# Designing a nanobody against a FeoA-like protein

The target is the ferrous iron transporter FeoA-like domain-containing protein from Carnobacterium.

Target sequence: MNVHSIQLNQPIPIYDLSKLDALTKRRLKEVGIYEGSVIFVKRRYPFHGPCTIESEGQHVGIRRRTLELLLGDGKQ

Starting nanobody, numbered sequentially along the chain: QVQLQESGGGLVQAGGSLRLSCAASGSVFSILLMGWYRQAPGKEREFVAAISSGDKTFYADSVKGRFTISRDNAKNTVYLQMNSLKPEDTAVYYCAVYVYTRGILPYWGQGTQVTVSS

Backbone model:
């Protein structure tokens, strides 16, 4: 599954953060995103730009590659 | 590997209530999220409500305050209590169950019709 196939505003359960680098994992956890969290993709900016996600009412911008890793496979 | 049995749909007058149920069986040990989507004629399927294995609940804005999602762990069953129903809630409601081994792809129920008359 990749970023292009995800409908906006649907729940995405996060179950594995191990593929993220340590800094990115820390920043996600600081905004309340852990293994077991549910996120919603609110916006994808054009031209392979970043994505906005929501978790528990907070909106967070993340790189498209980071979202791909959260979905469990950046390789299709 | 996960089978879903939905029930509780039907015809109800505006302002009324219905309770939907969805029982999951099979490989249910790794359920991450259970929830409901709906699809009205001529519209895209849309998210309604979900509950996580940690009992956190999530609602679409259009149903907040009227619908309540809950679950029974012992039965691996999710419930959607729908109160103050409006004609615009008319749709086929689908149960969705997310398990660890499928990542973001849920198992889907067969759908149950909810019709709200004015």

All structures and binding effects here are computed estimates that await experimental testing.

## The binding loops

Step 1. Y98H+I104F changes two CDR3 residues of the binder: Tyr98, which rests on target Pro13, and Ile104, which touches target Met1, Ile12 and Leu71. Does this variant outperform the starting design?

Result: Yes, it is predicted to outperform it and becomes the incumbent, the design on which further mutations are made. His98 keeps the Pro13 contact, while Phe104 meets target Ile6 and Leu71. The phenyl ring may suit this hydrophobic patch, but neither mutation can be credited alone.

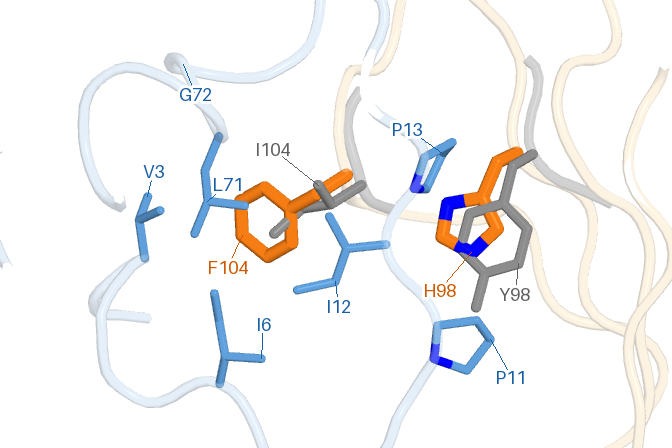
Y98H+I104F is shown with old side chains in gray, new ones in orange and target residues, including Ile6, Pro13 and Leu71, in blue. These views use one predicted model apiece and draw its polar contacts as dashes; the text counts only contacts that most of the models share.

Step 2. F58T+G103R replaces binder Phe58, which lies against target Val38 and Phe40, and binder Gly103, which grazes target Tyr15. Is binding enhanced?

Result: No, predicted binding is greatly diminished, and the incumbent stays. The variant cannot be placed reliably on the target, so its contacts are unknown. Losing an aromatic ring from a hydrophobic patch could be responsible, as could crowding the loop with arginine.

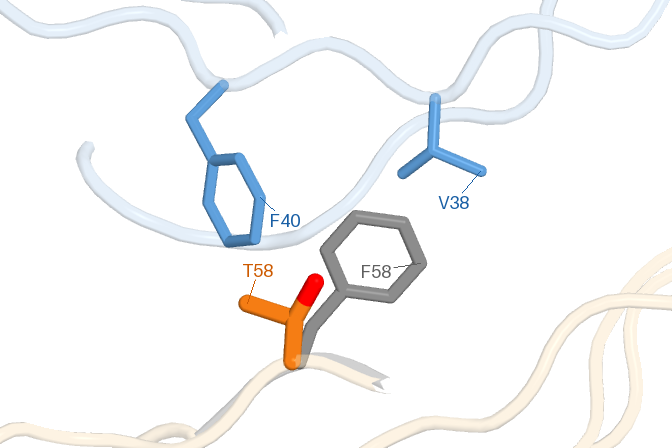
F58T is laid onto the earlier design's pose beside target Val38 and Phe40.

Step 3. S30N+V99I alters binder Ser30 in CDR1 and Val99 in CDR3, neither in consistent contact with the target. Is it an upgrade?

Result: No, it is predicted to be more of a sidegrade and is not kept. Asn30 and Ile99 do not engage the target either, which probably explains why these modest changes matter so little.

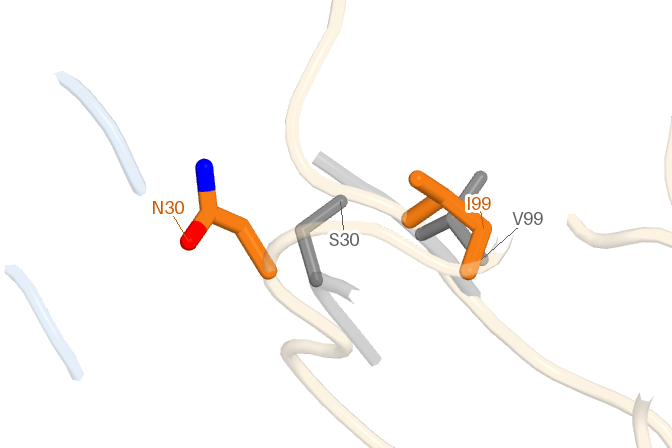
S30N+V99I is shown with no target residue near enough to draw.

Step 4. R102G+L105N replaces binder Arg102, which brushes target Gly74, and binder Leu105, which has no lasting contact in the incumbent. Would this hurt the binder's grip?

Result: No, binding is expected to hold steady, and the incumbent remains. Gly102 has no stable partner, while Asn105 touches target Met1. Apparently neither old side chain contributes much in this setting.

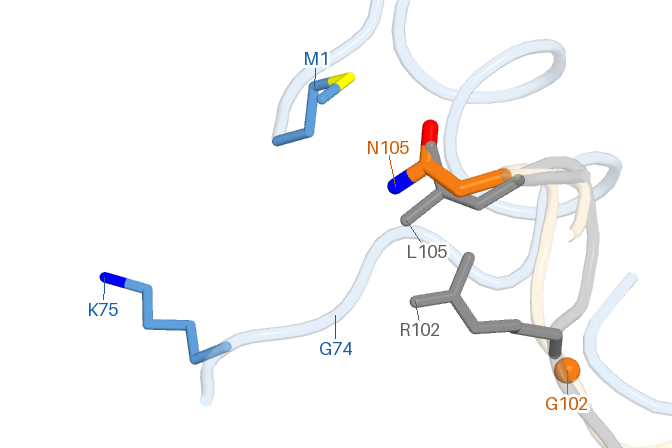
R102G+L105N appears with target Met1, Gly74 and Lys75.

Step 5. F104L+L105N+P106L rewrites a stretch of CDR3. Binder Phe104 touches target Ile6 and Leu71, whereas Leu105 and Pro106 make no persistent contact. Would this variant lose grip?

Result: No, its modelled grip tightens greatly, making it the new incumbent. Leu104 nestles against target Met1, Pro13 and Leu71, with backbone hydrogen bonds to Met1 and Leu71. Asn105 meets target Gly74 and Lys75, bonding to the latter's backbone, and Leu106 leans on Met1.

Elsewhere, binder Tyr37 reaches target Pro11, and binder Arg102 pairs backbones with target Asp73. Proline restricts backbone shape, so its removal may let the loop settle against the target, although this step cannot separate the three mutations.

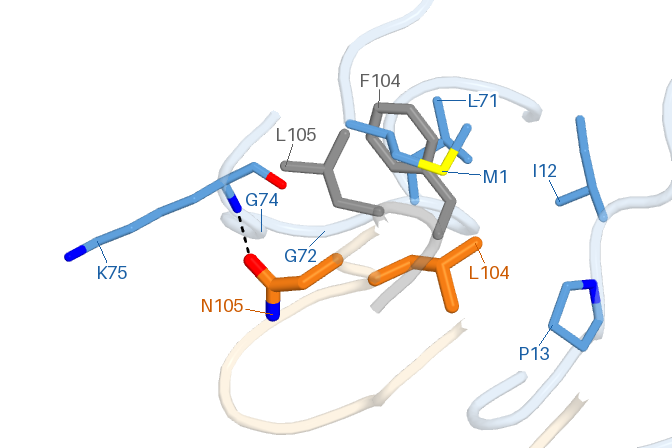
F104L+L105N appears with target Met1, Pro13, Leu71, Gly74 and Lys75.

## CDR1 and the target's prolines

Step 6. L32I+L33I+L104V swaps three binder leucines. Leu32 touches target Pro13 and Tyr15, Leu33 touches target Pro11 and Pro13, and Leu104 holds target Met1, Pro13 and Leu71. If you ordered this variant, should you expect better or worse binding?

Result: Worse; predicted binding drops sharply, and the leucines stay. Ile32 keeps its partners, Ile33 trades Pro11 for target Val38, and Val104 loses Met1 and its packing against Leu71. New hydrogen bonds to target Asp16, Gly74, Lys75 and Gln76 do not compensate. Side chains that branch next to the backbone may fit one or more of these sites poorly.

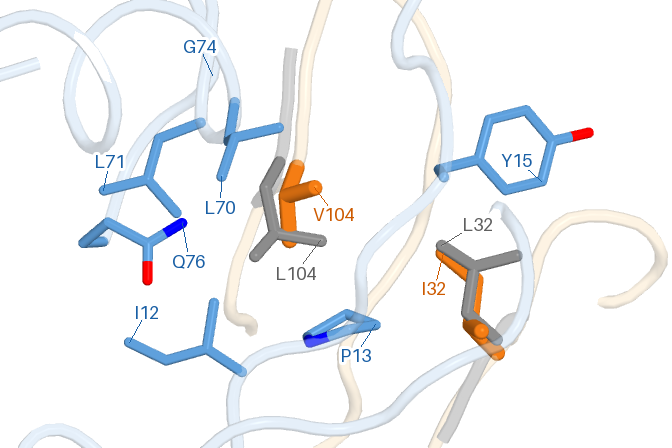
L32I+L104V appears with target Pro13, Tyr15, Leu71 and Gln76.

Step 7. L32Q+L33F+K56E changes the binder leucines covering target Pro11, Pro13 and Tyr15, along with binder Lys56, which touches target Glu56. Does it outperform the incumbent?

Result: No, it is predicted to underperform badly and is dropped. No dependable binding arrangement emerges. Plausible causes include a polar glutamine on a hydrophobic surface, an oversized ring at position 33, and repulsion between the new glutamate and the target's own.

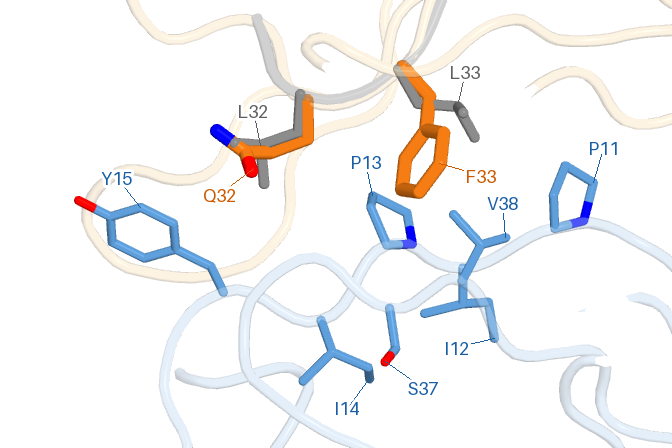
L32Q+L33F is laid onto the earlier design's pose near target Pro11, Pro13, Tyr15 and Val38.

Step 8. L33D+R102N+G103A replaces binder Leu33, which covers target Pro11 and Pro13; Arg102, whose backbone bonds to target Asp73; and Gly103, which skims target Leu71 through Gly74. Is binding enhanced?

Result: No, computed binding is much diminished, so the incumbent stands. The variant's position on the target is uncertain. Burying a charged aspartate against prolines is probably costly, and alanine may restrict a turn that glycine allows.

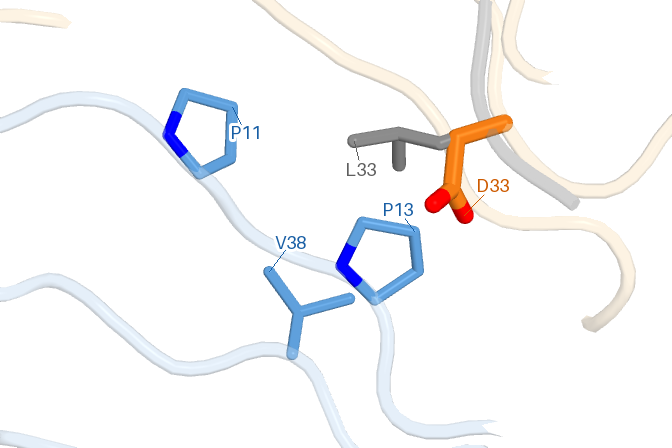
L33D is laid onto the earlier design's pose beside target Pro11, Pro13 and Val38.

## CDR3 and the ends of the target chain

Step 9. G103T+L106W enlarges binder Gly103, lying lightly along target Leu71 through Gly74, and binder Leu106, resting on target Met1. Is it an upgrade?

Result: No, it is a large predicted downgrade and is set aside. Trp106 still touches Met1, and Thr103 just grazes target Gly72. The backbone bond to target Asp73 disappears, as do the contacts of binder Tyr37 with target Pro11 and binder Asn105 with target Gly74. Extra bulk at either site may displace the loop.

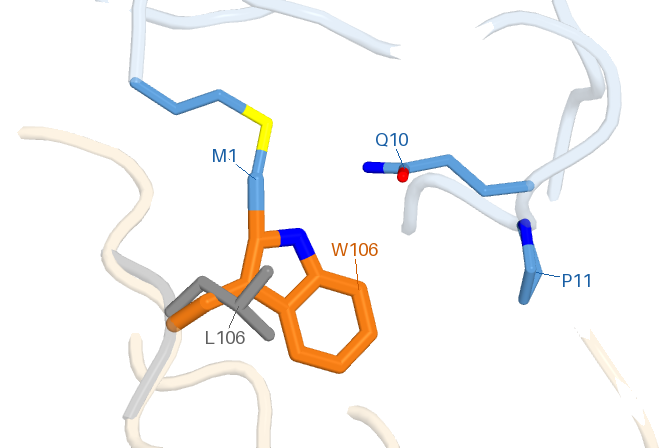
L106W appears with target Met1, Gln10 and Pro11.

Step 10. Y100F+R102K+L106K changes binder Tyr100, which lies on target Tyr15; Arg102, backbone-bonded to target Asp73; and Leu106, next to target Met1. Would it hurt the grip?

Result: No, predicted binding holds steady, and the incumbent is retained. Phe100 touches target Tyr15 and Asp16, and Lys102 pairs backbones with target Gly74. Lys106 bonds to target Gln10 and the Lys75 backbone and touches Gln76. Binder Leu104 also leaves Met1 for Lys75 and Gln76, so new polar contacts seem to offset the lost ones.

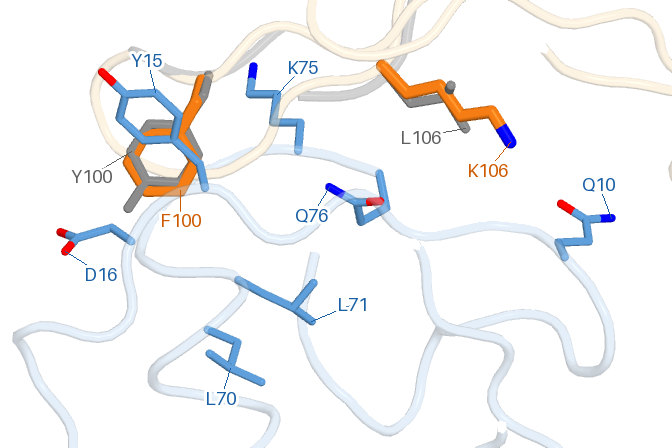
Y100F+L106K appears with target Gln10, Tyr15, Asp16, Lys75 and Gln76.

Step 11. L104T changes only binder Leu104, which sits among target Met1, Pro13 and Leu71 and bonds to the backbones of Met1 and Leu71. Would the binder lose grip?

Result: Yes, its modelled grip loosens greatly, so Leu104 stays. Thr104 finds no lasting contact. Binder Asn105 shifts from target Gly74 to Tyr15, the bond to target Asp73 breaks, and binder Tyr37 leaves target Pro11. This single mutation suggests that leucine anchors the loop in a way that shorter, more polar threonine cannot.

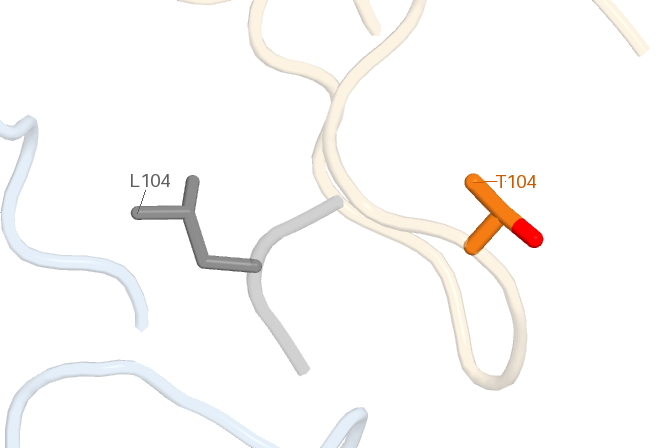
L104T is shown with the old binder laid onto the new pose and no target residue near enough to draw.

## The aromatic contacts

Step 12. Y100W replaces binder Tyr100, whose ring lies against target Tyr15. Should someone ordering this variant expect better or worse binding than the incumbent's?

Result: Better; predicted binding improves, and this becomes the incumbent. Trp100 keeps Tyr15 and also reaches target Asp16 and Leu71. Its larger ring system probably helps by bridging two separate stretches of the target chain.

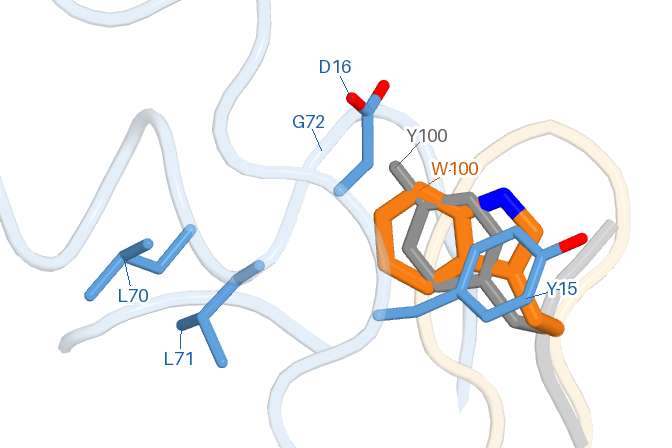
Y100W appears with target Tyr15, Asp16 and Leu71.

Step 13. L32F+K56R+F58L alters binder Leu32, on target Pro13 and Tyr15; binder Lys56, now salt-bridged to target Glu56; and binder Phe58, on target Val38 and Phe40. Does it outperform the incumbent?

Result: No, it is predicted to fall far short and is discarded. Phe32 keeps the same partners, but Arg56 loses the salt bridge and Leu58 loses Phe40. Binder Leu33 also slips off target Pro11, and binder Asn105 loses its packing with target Lys75. Preserving charge or hydrophobicity seems insufficient when shape changes.

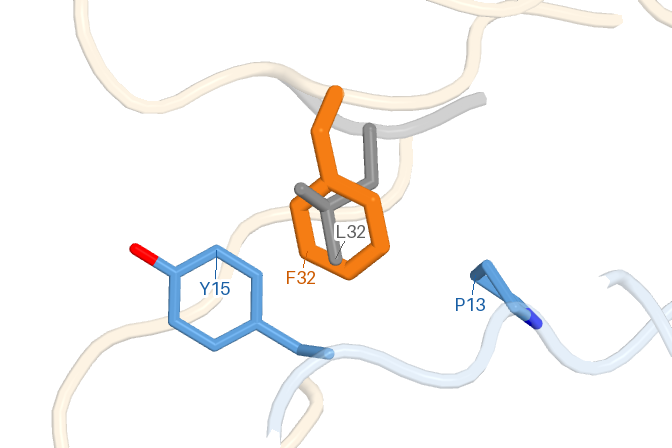
L32F appears with target Pro13 and Tyr15.

Step 14. H98Y+L106F restores tyrosine in place of binder His98, which touches target Pro13, and replaces binder Leu106, which touches target Met1. Is binding enhanced?

Result: No, predicted binding is diminished, and neither mutation is kept. Tyr98 spreads across target Met1, Pro11, Ile12 and Pro13, hydrogen-bonding to Gln10 and the Pro11 backbone, while Phe106 retains Met1. However, binder Asn105 lets go of target Gly74 and Lys75. The larger rings may gain local contacts at the expense of the loop's overall fit.

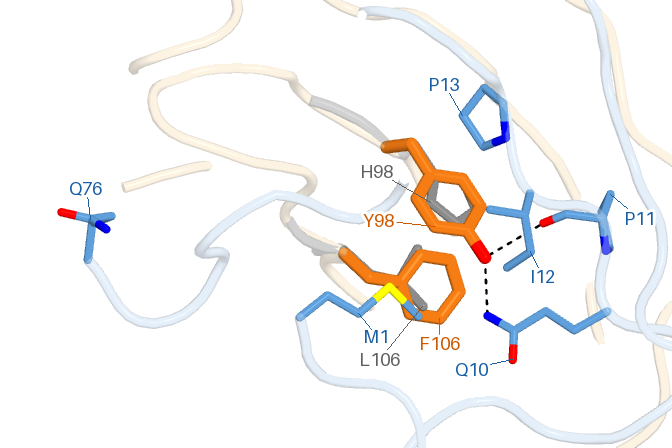
H98Y+L106F appears with target Met1, Gln10, Pro11, Ile12 and Pro13.

Step 15. A50Q+W100F+L104V changes binder Ala50, at the edge of target Pro11; Trp100, spanning target Tyr15, Asp16 and Leu71; and Leu104, among target Met1, Pro13 and Leu71. Is it an upgrade?

Result: No, the prediction is a steep downgrade, leaving the incumbent in place. There is no trustworthy model of the complex to explain it. Shrinking two CDR3 contact residues may weaken packing, and glutamine may be too large for position 50.

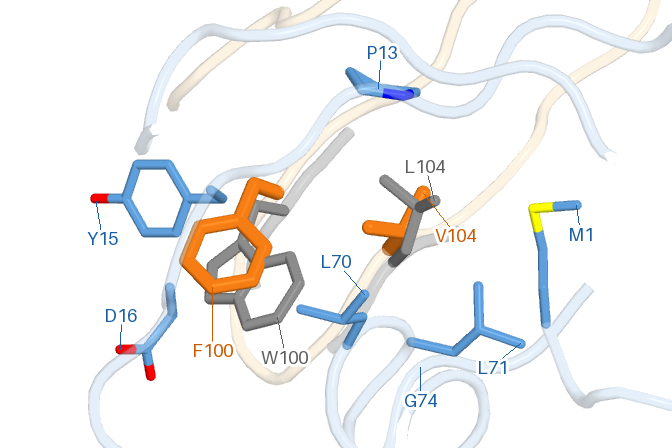
W100F+L104V is laid onto the earlier design's pose near target Met1, Pro13, Tyr15, Asp16 and Leu71.

Step 16. F58Y+H98Y+W100Y puts tyrosine at three binder sites: Phe58, on target Val38 and Phe40; His98, on target Pro13; and Trp100, on target Tyr15, Asp16 and Leu71. Would it hurt the grip?

Result: Yes, binding is expected to weaken, so the incumbent stays. Tyr58 keeps its partners, and Tyr98 again adds hydrogen bonds to target Gln10 and Pro11. Tyr100 misses Leu71, and binder Arg102 loses its bond to target Asp73. Undoing step 12 probably explains at least part of the decline.

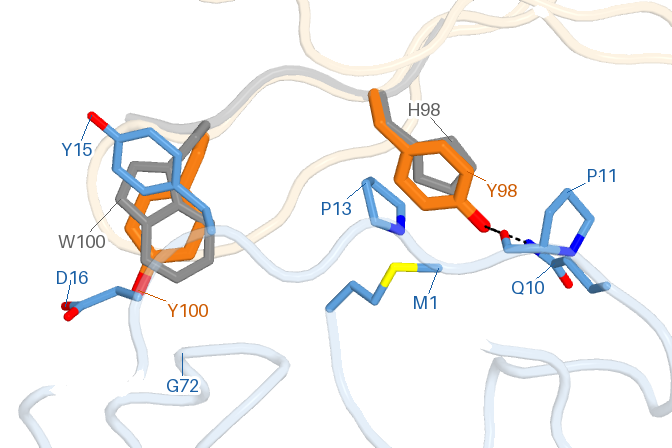
H98Y+W100Y appears with target Gln10, Pro11, Pro13, Tyr15 and Asp16.

## Around target Met1

Step 17. L106D puts aspartate in place of binder Leu106, which leans on target Met1. Would the variant lose grip?

Result: Yes, its computed grip loosens, and leucine is retained. Asp106 makes only glancing contact with Met1. A short, charged side chain probably covers methionine poorly, and it shows none of the alternative bonds that the longer lysine makes in step 10.

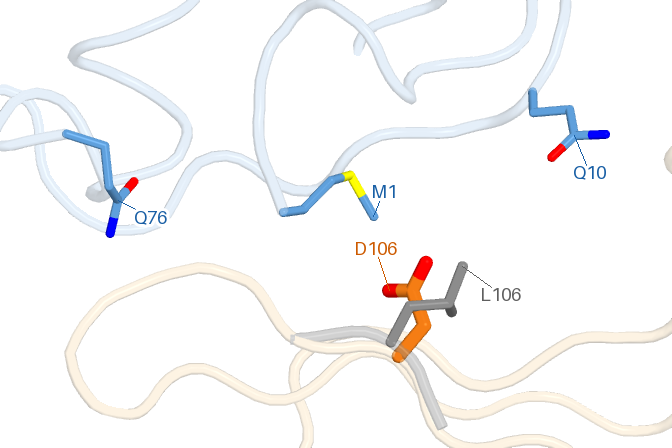
L106D appears with target Met1, Gln10 and Gln76.

Step 18. L104A+N105Y replaces binder Leu104, set against target Met1, Pro13 and Leu71, and binder Asn105, which touches target Gly74 and bonds to the Lys75 backbone. If ordered, would this variant bind better or worse?

Result: Worse; predicted binding drops steeply, and the incumbent stands. Ala104 makes backbone bonds to Leu71 and Lys75 but loses leucine's packing. Tyr105 keeps only Gly74, and binder Leu106 leaves Met1. Backbone bonds apparently cannot replace the lost side-chain contacts, though both mutations may contribute.

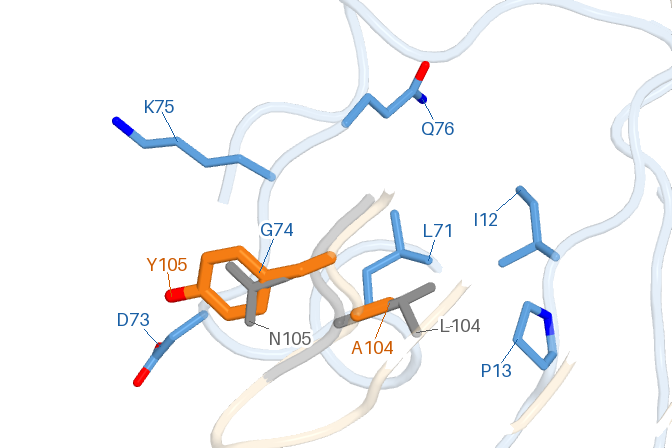
L104A+N105Y appears with target Pro13, Leu71, Gly74 and Lys75.

Step 19. L106P returns binder Leu106, in contact with target Met1, to the original proline. Does it outperform the incumbent?

Result: No, it is predicted to underperform by a wide margin and is not kept. Pro106 has no stable contact, and binder Tyr37, Trp100 and Arg102 lose their respective links to target Pro11, Leu71 and Asp73. Such scattered losses suggest that proline reshapes the loop, and that removing it matters in step 5.

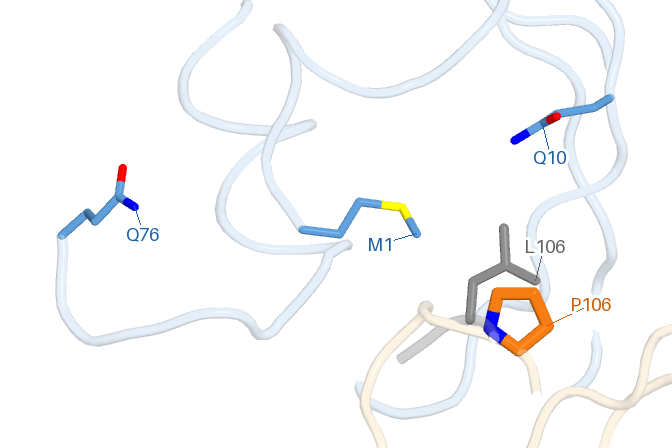
L106P appears with target Met1, Gln10 and Gln76.

## The whole interface

The best design is the incumbent from step 12, carrying Y98H+Y100W+I104L+L105N+P106L. It is predicted to bind far better than the starting nanobody, and its interface is modelled with confidence.

Final sequence: QVQLQESGGGLVQAGGSLRLSCAASGSVFSILLMGWYRQAPGKEREFVAAISSGDKTFYADSVKGRFTISRDNAKNTVYLQMNSLKPEDTAVYYCAVHVWTRGLNLYWGQGTQVTVSS

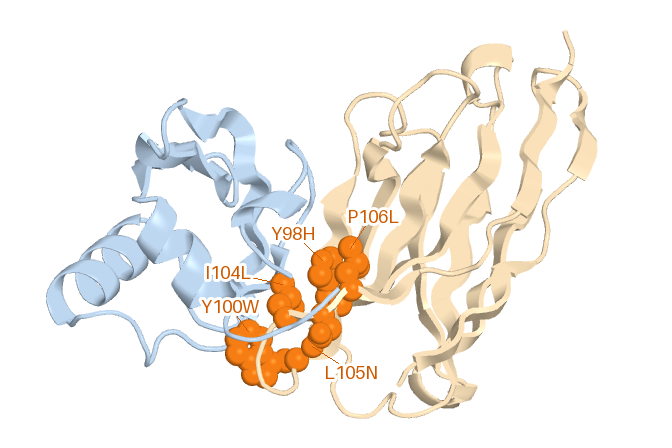
The final complex shows the target in pale blue and the binder in pale orange, with side chains that differ from the start as orange spheres.

The predictions favor a CDR3 that combines hydrophobic anchoring with backbone hydrogen bonds. Single mutations give the clearest evidence: leucine at binder position 104 against target Met1, Pro13 and Leu71, leucine at 106 against target Met1, and tryptophan at 100 across target Tyr15, Asp16 and Leu71. Binder His98, Gly103 and Asn105 belong to the favored loop too, but are tested only in combinations. Binder Arg102 contributes through its backbone, so its side chain may matter less.

Outside CDR3, the favored design keeps binder Leu32 and Leu33 over target Pro11, Pro13 and Tyr15, binder Phe58 on target Val38 and Phe40, and binder Lys56 paired with target Glu56, again on evidence from combined mutations. The framework aromatics Tyr37 and Phe47, never varied, both meet target Pro11.

The predictions argue against threonine at binder position 104 and proline or aspartate at 106. Less certainly, they disfavor other small residues at 104, replacing Gly103 or Leu33, and removing the ring at 58. Above all, they favor keeping CDR3 seated on the target's hydrophobic patch, since extra hydrogen bonds do not by themselves improve predicted binding.